Antibody Fv substitutions against the caspase-8 DED domain

The target was the DED domain of human caspase-8: AYRVMLYQISEEVSRSELRSFKFLLQEEISKCKLDDDMNLLDIFIEMEKRVILGEGKLDILKRVCAQINKSLLKIIND

The starting Fv, numbered sequentially along each chain, was: VH: QITLKESGPTLVKPTQTLTLTCTVSGFSGTMPRINWIRQPPGKALEWLGVIAGNDLKMYNAAFMSRLTITKDNSKNQVVLTMNNMDPVDTATYYCARSDFLYLGGAFEYWGQGTLVTVSS VL: DIQMTQSPSSLSASVGDRVTITCKASQDIVFLLAWYQQKPGKAPKLLIYDASKRFTGVPDRFSGSGYGTDFTFTISSLQPEDIATYFCQQILEIPYTFGQGTKLEIK

Structure prediction before any mutation:
């Protein structure tokens, strides 16, 4: 369920929304780690490494999704 | 532990530029994420904008055309510049710290505020 | 912009009373709401974040609840030092908007 949810979010995020996601995370993840080649699943792995994303830790994901595209929250809340 | 203090002029004439400084102390590492908020007398608080430690800036669209937020890391200061002041801009101006990761982004520490009056 | 509407705009209550203030968002803000206390001539103080979590040092008598658009702030047993204006703030999207406030007085 958790991994399926992350995959579903990655399928619904546009190229421009991905850029916004990277931009908002620059405060937490350095720019050299968030290069142009990273897709959203790669970013999720990086967030998990830093313990700012996990099965019991969705608050950061929710806030970033809420800022970028509020409809993505439906995927998280289901 | 973190303290913030607003400073600047208390009286500004219409059309002039307001410059306010928020001096931040009691932190370690990079400058905290600092918001500017104002409260007109007897009215609700209005969020103006934010500058993050990595220089990311976001502004309230209603003020974007005349508002600039900058920082000086050597002086631990965040500066608000608002052009073309009008009597309706009379308010108490606050700076406040938030954190993107913690407390849901809520404003946990506020300066004491400074009243700015815009009058001929 | 997301509008935040509080009710009531003012209220009077006795020491020991349970006080309830509501805040309604014009759009779904999930749980991204904070409550602040502001005493006359002073800066606001954070009480509640994420709709229901107490900030450090905030007494148990202060609580919050809600999700989506309808939020409630409660003081379980009013104390004399609780005279203040209380207001909510949404933190979902910029501009981060505030409720107009609820002025609380003691009878």
């Amino acid at each position: 369920a958790y991994r399926v949810m992350l995959y579903q979010i990655s399928e619904e995020v546009s190229r421009s929304e991905l850029r916004s996601f990277k931009f908002l995370l620059q405060e937490e993840i350095s720019k050299c780690k968030l290069d142009d080649d990273m897709n959203l699943l790669d970013i999720f792995i990086e967030m998990e490494k830093r313990v700012i994303l996990g099965e019991g830790k969705l608050d950061i994901l929710k806030r970033v999704c809420a800022q970028i595209n509020k409809s993505l929250l439906k995927i998280i809340n289901d | 532990q973190i303290t913030l203090k607003e400073s600047g002029p208390t009286l500004v004439k219409p059309t002039q530029t307001l410059t306010l400084t928020c001096t931040v102390s009691g932190f370690s590492g990079t400058m905290p994420r600092i918001n500017w908020i104002r409260q007109p007398p007897g009215k609700a608080l209005e969020w103006l904008g934010v500058i993050a430690g990595n220089d990311l800036k976001m502004y309230n669209a209603a003020f974007m055309s005349r508002l600039t937020i900058t920082k000086d890391n050597s002086k631990n200061q965040v500066v608000l510049t608002m052009n073309n002041m009008d009597p309706v801009d009379t308010a108490t101006y606050y700076c406040a710290r938030s954190d993107f990761l913690y407390l849901g982004g809520a404003f946990e520490y506020w300066g004491q505020g400074t009243l700015v009056t815009v009058s001929s | 912009d997301i509008q935040m509407t509080q009710s009531p705009s003012s209220l009077s209550a006795s020491v020991g009373d349970r006080v309830t203030i509501t805040c309604k968002a014009s759009q779904d803000i999930v749980f991204l709401l904070a409550w602040y206390q502001q005493k006359p001539g002073k800066a606001p103080k954070l009480l509640i974040y994420d709709a229901s979590k107490r900030f450090t040092g905030v007494p148990d008598r202060f609580s919050g609840s809600g999700y989506g658009t309808d939020f409630t702030f409660t003081i379980s047993s009013l104390q004399p030092e609780d005279i203040a204006t209380y207001f909510c703030q949404q933190i979902l999207e910029i501009p981060y908007t505030f409720g107009q406030g609820t002025k609380l007085e003691i009878k």

All structures and binding effects described here were predicted by computation, and none was measured.

Trial 1. Heavy-chain A52S and L101I left predicted affinity about the same. In CDR-H2, S52 traded alanine's contact with target E27 for a hydrogen bond to target Q26. In CDR-H3, I101 kept leucine's contacts with target E28 and I60, reached L25 and I52, and made a backbone hydrogen bond to R63. The added contacts brought no clear advantage, and neither substitution was kept.

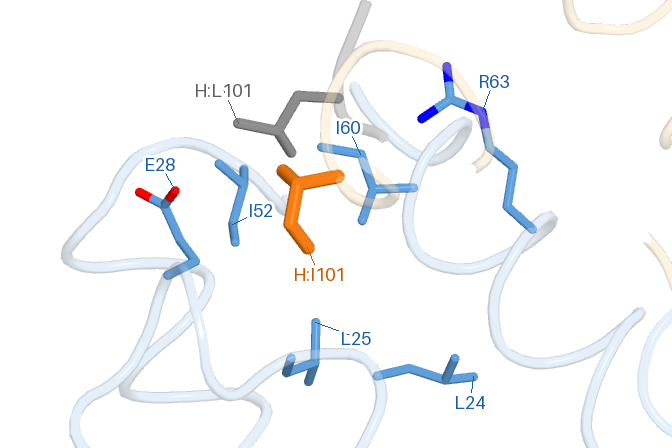
Heavy-chain L101I near target L25, E28, I60 and R63, with the old side chain gray, the new one orange and target residues blue. Throughout, dashed lines are the polar contacts of just the one model drawn; some don't hold up in repeat predictions, and the text doesn't count them.

Trial 2. Light-chain L92Q and I94Y, both in CDR-L3, made little difference to predicted binding. L92 had rested against target A66 and K70, while I94 had no lasting contact. The variant could not be placed reliably on the target, so contacts offered no explanation. The starting design remained the best design so far.

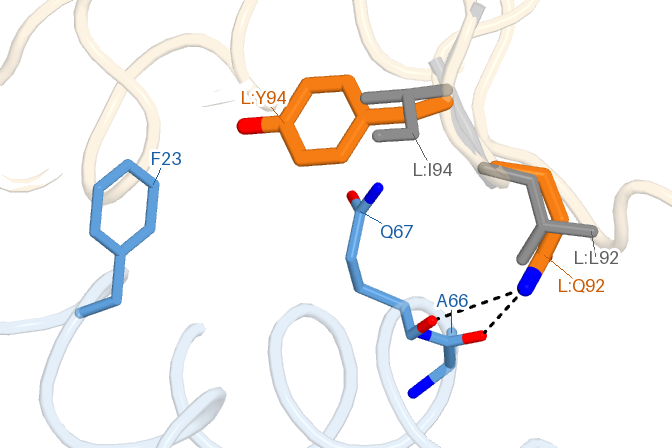
Light-chain L92Q and I94Y near target F23, A66 and Q67, with the old binder overlaid on the new pose.

Trial 3. Heavy-chain G104Q with light-chain L92T was predicted to impair binding and was dropped. G104, in CDR-H3, had grazed target R63, and L92 had met target A66 and K70. Glutamine may have crowded the loop, or threonine offered too little nonpolar surface, but the new pose was too uncertain to tell.

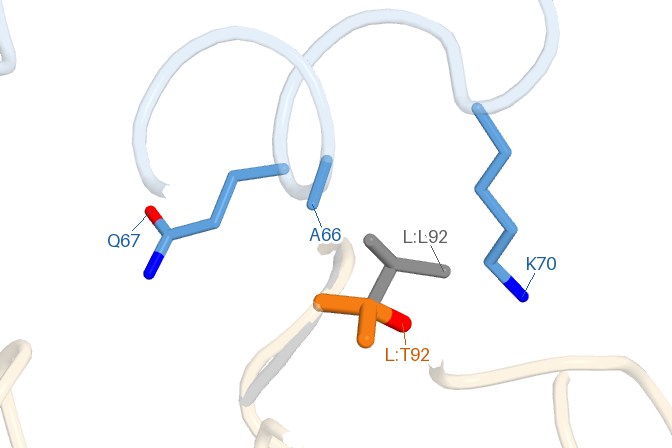
Light-chain L92T near target A66, Q67 and K70, with the old binder overlaid on the new pose.

Trial 4. With heavy-chain R33F and A52S, predicted affinity rose sharply. In CDR-H1, R33 had formed a salt bridge with target E27; F33 instead lay against F23, Q26 and E27 and made a backbone hydrogen bond to E27. Heavy-chain position 52 shifted its contact from target E27 to F23, and heavy-chain N54 gained a hydrogen bond to target Q26. Since A52S had also appeared in the neutral first trial, an aromatic ring covering this patch seemed the likelier cause, although R33F was not tested alone. This became the best design so far.

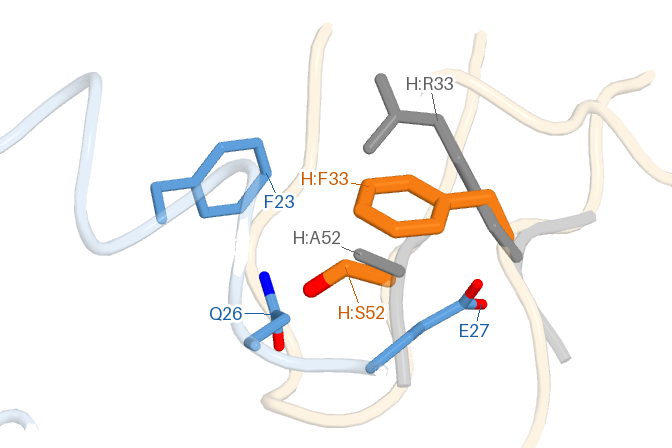
Heavy-chain R33F and A52S near target F23, Q26 and E27, with the old binder overlaid on the new pose.

Trial 5. Heavy-chain L56E and L101I were favored by the calculation. In CDR-H2, E56 preserved leucine's contact with target F23 and added a hydrogen bond to Q26. Heavy-chain S52 left target F23 to bond with Q26 too, while heavy-chain M58 came against F23. I101 had the same partners as the leucine it replaced. Richer hydrogen bonding around the target Q26 amide may explain the gain, though the substitutions were not separated. Both were carried forward.

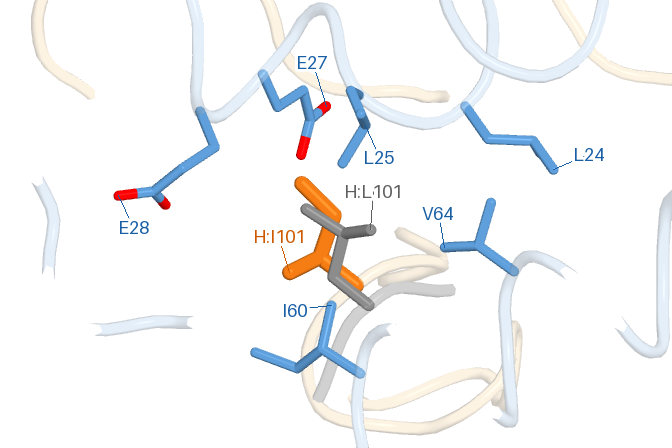
Heavy-chain L101I among target L25, E28, I60 and V64.

Trial 6. Light-chain D28Y and Y49W sent predicted affinity down steeply and were discarded. Position 28, in CDR-L1, kept its backbone hydrogen bond to target K70, and framework position 49 still only brushed target R63. Elsewhere, heavy-chain I101 and Y102 both lost target I60. The larger rings may have shifted the interface, and removing a negative charge near target K70 may have added to the cost.

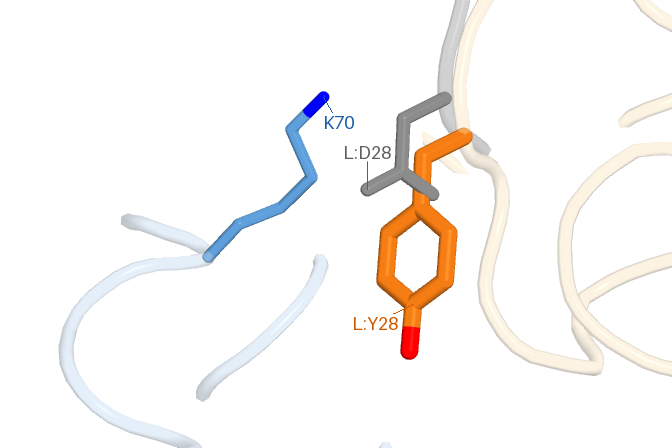
Light-chain D28Y beside target K70.

Trial 7. Heavy-chain P32Y and Y102I were strongly disfavored by the calculation. Y32, in CDR-H1, met target E27 more fully than proline had. In CDR-H3, I102 made a backbone hydrogen bond to target R63 but gave up tyrosine's hydrogen bond to E28 and its contacts with I52 and I60. Salt bridges from heavy-chain R97 to target E27 and light-chain K53 to target D59 also disappeared. These losses probably outweighed the gains, and the pair was set aside.

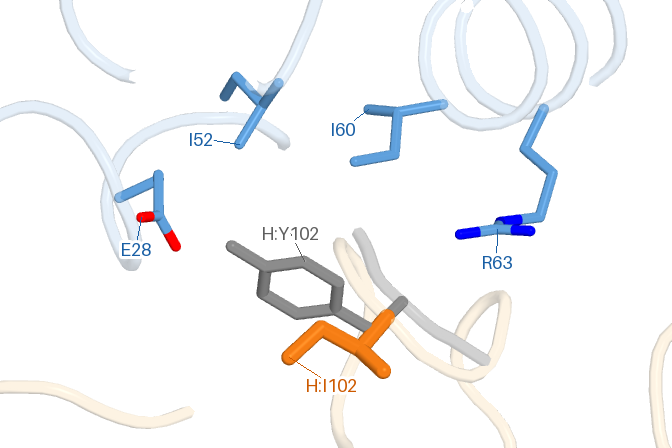
Heavy-chain Y102I near target E28, I52, I60 and R63.

Trial 8. Heavy-chain M58L and D99S were predicted to improve binding slightly. L58, in CDR-H2, sat against target F23 as methionine had. In CDR-H3, D99 had lacked a steady partner, whereas S99 hydrogen-bonded to target E27. Backbone hydrogen bonds formed from heavy-chain F100 and Y102 to target Q67 and R63, respectively, while that from heavy-chain F33 to target E27 was lost. A neutral hydroxyl plausibly suited this acidic neighborhood better than a carboxylate. Both substitutions entered the best design so far.

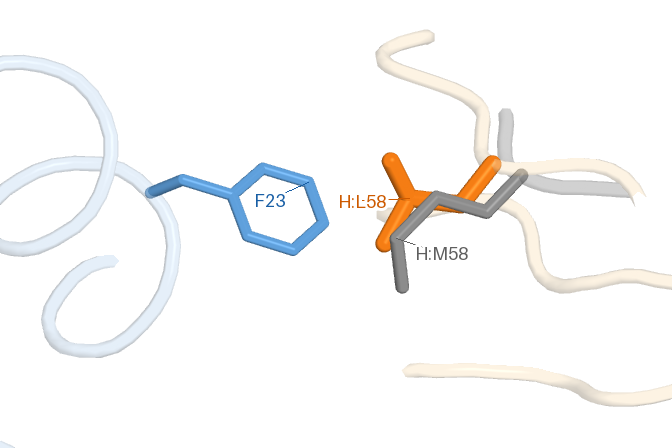
Heavy-chain M58L beside target F23.

Trial 9. With heavy-chain G104Q and light-chain V30E, predicted affinity fell sharply, and neither was kept. G104 had skimmed target R63 and Q67, and V30, in CDR-L1, had leaned on target K70 and L73. No dependable pose emerged. This second setback involving G104Q suggested that the loop needed glycine, but a new charge beside target L73 could also have been responsible.

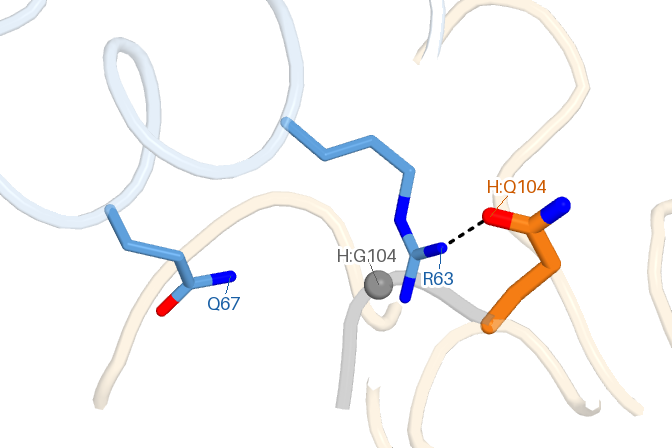
Heavy-chain G104Q near target R63 and Q67.

Trial 10. Heavy-chain I101Y and light-chain D28Y were predicted to impair binding severely and were dropped. I101 had nestled among target L25, E28, I60 and V64, and D28 had made a backbone hydrogen bond to target K70. Tyrosine may have been too large for the isoleucine site, but the pose was unresolved, and D28Y had already been part of a large loss.

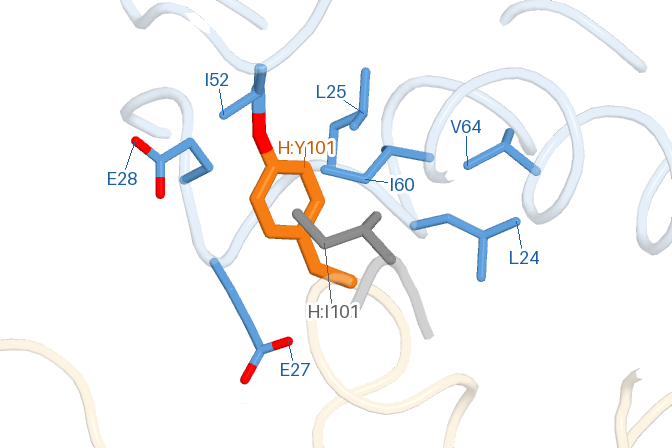
Heavy-chain I101Y near target L25, E28, I60 and V64.

Trial 11. Pairing heavy-chain I101R with light-chain F31Y produced a large fall in predicted affinity. F31, in CDR-L1, had spanned target K62, R63, A66 and L73, while I101 had occupied a mostly nonpolar site. Both substitutions added bulk and polarity, which these surfaces may have tolerated poorly, though no reliable pose was available to show it. The best design so far stood.

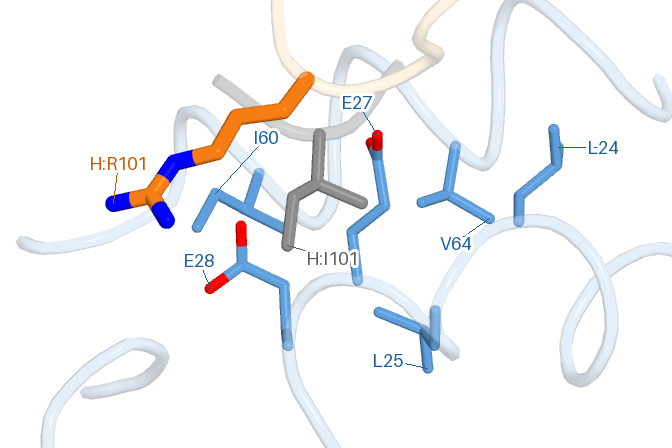
Heavy-chain I101R near target L25, E28, I60 and V64.

Trial 12. Heavy-chain Y102K and light-chain F31Y were heavily disfavored by the calculation and were not retained. K102 lost tyrosine's hydrogen bonds and its contact with target I60, only grazing E28 and R63. Y31 withdrew from target A66 and L73 and lay loosely by D59, K62 and R63. Both aromatic sites had loosened, so either substitution could have driven the loss.

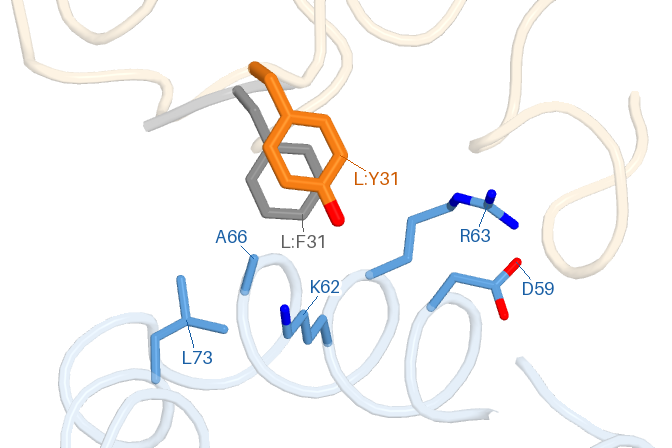
Light-chain F31Y near target D59, K62, R63, A66 and L73.

Trial 13. After heavy-chain F33L and light-chain F31M, predicted affinity fell far below that of the best design so far. L33 lost target F23 and Q26 and scarcely reached E27, and hydrogen bonds from heavy-chain S52 and N54 to target Q26 were lost. M31 held target K62 and R63 but not A66 or L73. Nonpolar character alone seemed unable to replace the reach of a flat ring, and both phenylalanines stayed.

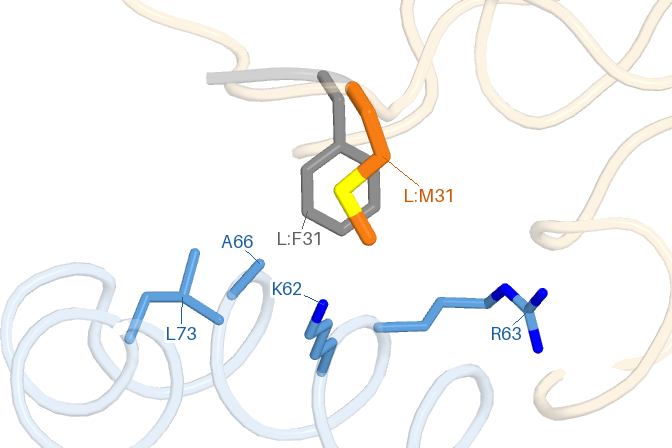
Light-chain F31M near target K62, R63, A66 and L73.

Trial 14. Heavy-chain I101V and Y102I were predicted to impair binding slightly and were not adopted. The shorter V101 retained target L25, E28 and I60 but lost V64. I102 lost target E28 and I60, although both positions kept their backbone hydrogen bonds to R63. The mild penalty suggested that Y102I alone might not explain the large loss in trial 7, though the parent design differed there.

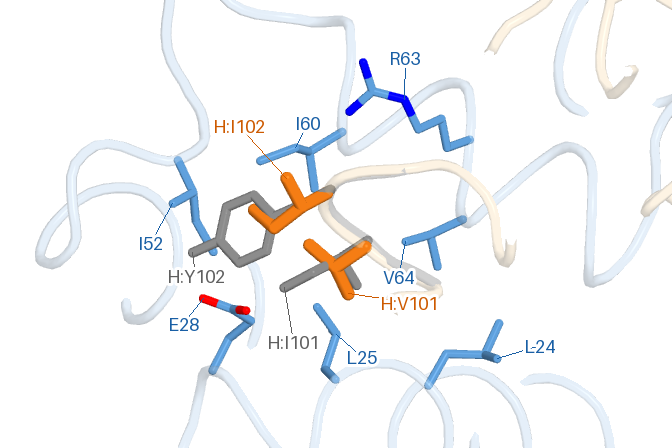
Heavy-chain I101V and Y102I near target L25, E28, I60, R63 and V64.

Trial 15. Heavy-chain L103V with light-chain E93D lowered predicted affinity, and the pair was left behind. In CDR-H3, valine lost leucine's faint contact with target R63, while neither acid at position 93 in CDR-L3 engaged the target steadily. These contacts explained little. Heavy-chain F100 and Y102 lost backbone hydrogen bonds to target Q67 and R63 as heavy-chain G104 gained one to Q67, hinting at a less suitable loop shape.

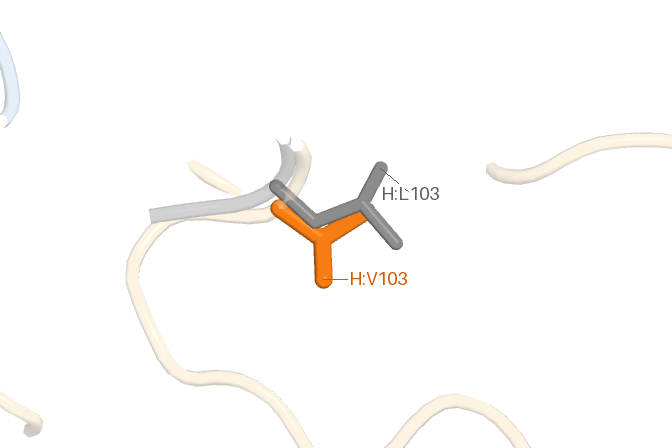
Heavy-chain L103V, with no target residue close enough to be drawn.

Trial 16. Heavy-chain E56Y and light-chain L92Q were neither favored nor disfavored to any clear degree by the calculation. Y56 stayed against target F23 but gave up the hydrogen bond to Q26. Q92 bonded to the backbone of target A66, where leucine had made only glancing contact. The changes may have offset each other, or each may have mattered little. The best design so far was unchanged.

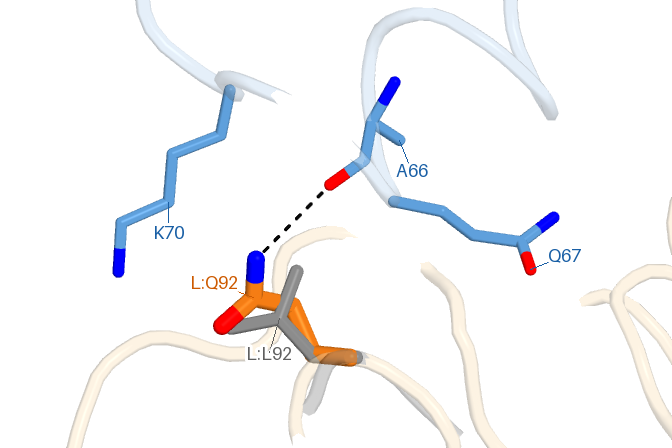
Light-chain L92Q near target A66, Q67 and K70.

Trial 17. With heavy-chain I101V and Y102T, predicted affinity fell, and neither was kept. V101 again lost target V64, and T102 kept only the backbone hydrogen bond to target R63, losing E28 and I60. This variant differed from that of trial 14 only at position 102, so its clearer loss suggested that small, polar threonine replaced tyrosine less well than isoleucine did.

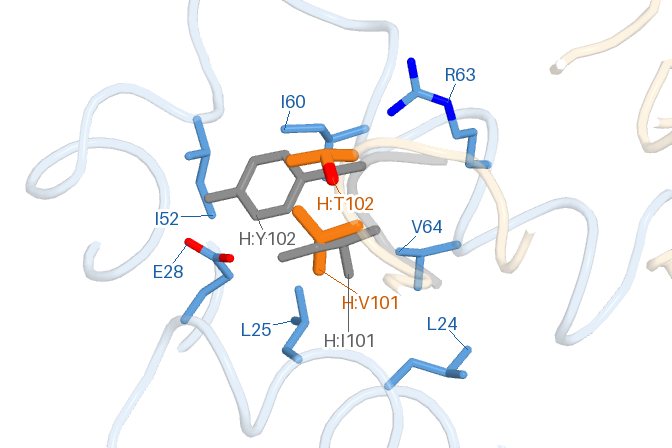
Heavy-chain I101V and Y102T near target L25, E28, I60, R63 and V64.

Trial 18. Heavy-chain Y102N and light-chain L32N were predicted to impair binding greatly and were rejected. N102 held none of tyrosine's contacts with target E28, I60 and R63. In CDR-L1, L32 had pressed against target A66 and Q67, whereas N32 merely skirted R63 and A66. Short amides probably could not supply the nonpolar surface removed from these sites.

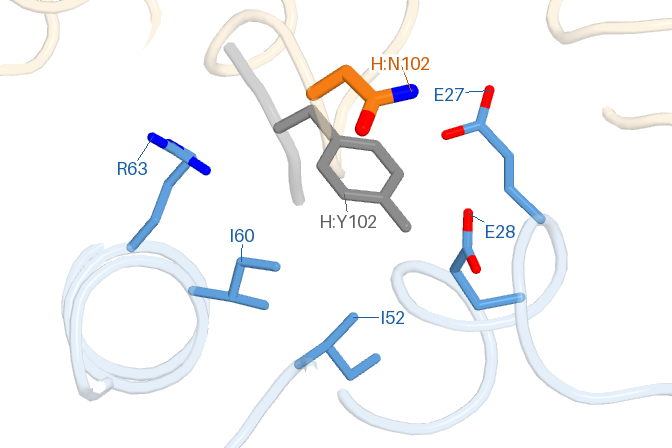
Heavy-chain Y102N near target E28, I60 and R63.

Trial 19. Heavy-chain Y102K with light-chain K53Q was strongly disfavored by the calculation and was not carried forward. This time K102 formed a salt bridge with target E28 and kept the backbone hydrogen bond to R63, but it still lacked tyrosine's contact with I60. In CDR-L2, Q53 lost lysine's salt bridge with target D59, along with its like-charge approach to R63. The new ion pair apparently did not make up for the lost ring and bridge.

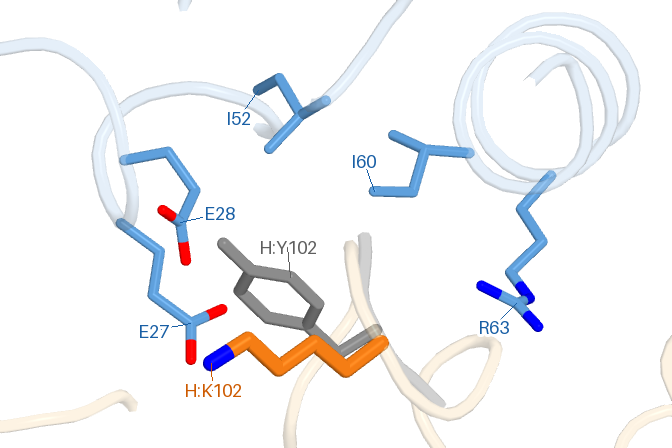
Heavy-chain Y102K near target E28, I60 and R63.

The best design overall came from trial 8 and carried heavy-chain R33F, A52S, L56E, M58L, D99S and L101I, with the light chain unchanged. It was predicted to bind far better than the starting design, and its interface was modelled with moderate confidence.

Its sequence was: VH: QITLKESGPTLVKPTQTLTLTCTVSGFSGTMPFINWIRQPPGKALEWLGVISGNDEKLYNAAFMSRLTITKDNSKNQVVLTMNNMDPVDTATYYCARSSFIYLGGAFEYWGQGTLVTVSS VL: DIQMTQSPSSLSASVGDRVTITCKASQDIVFLLAWYQQKPGKAPKLLIYDASKRFTGVPDRFSGSGYGTDFTFTISSLQPEDIATYFCQQILEIPYTFGQGTKLEIK

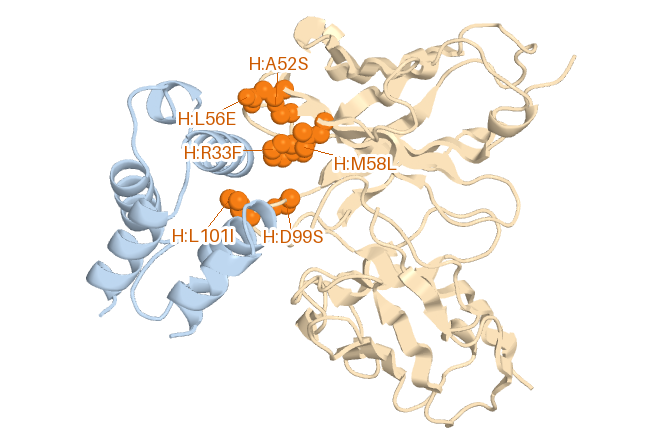
The whole final complex, with the target pale blue, the binder pale orange and side chains that differ from the start as orange spheres.

Around target F23, Q26 and E27, the predictions favored an aromatic ring at heavy-chain position 33, supported by nonpolar L58 and by hydrogen bonds from heavy-chain S52, N54, E56 and S99. Against target L25, E28, I60 and V64, they favored a branched aliphatic residue at heavy-chain position 101 and a tyrosine at 102, which combined contact with target I60 and a hydrogen bond to E28. Backbone hydrogen bonds tied this loop to target R63 and Q67. The preferred light-chain surface kept nonpolar V30, F31 and L32 along the target stretch from K62 to L73, with light-chain D50 and K53 pairing with target R63 and D59.

Because substitutions came in pairs, the cautions for single positions remain inferences. Heavy-chain position 56 and light-chain position 92 appeared to allow some variation. The predictions argued against variants with tyrosine or arginine at heavy-chain 101, lysine or small polar residues at heavy-chain 102, glutamine at heavy-chain 104, tyrosine at light-chain 28, or added polarity at light-chain 30 to 32. They favored keeping the rings of heavy-chain F33, heavy-chain Y102 and light-chain F31.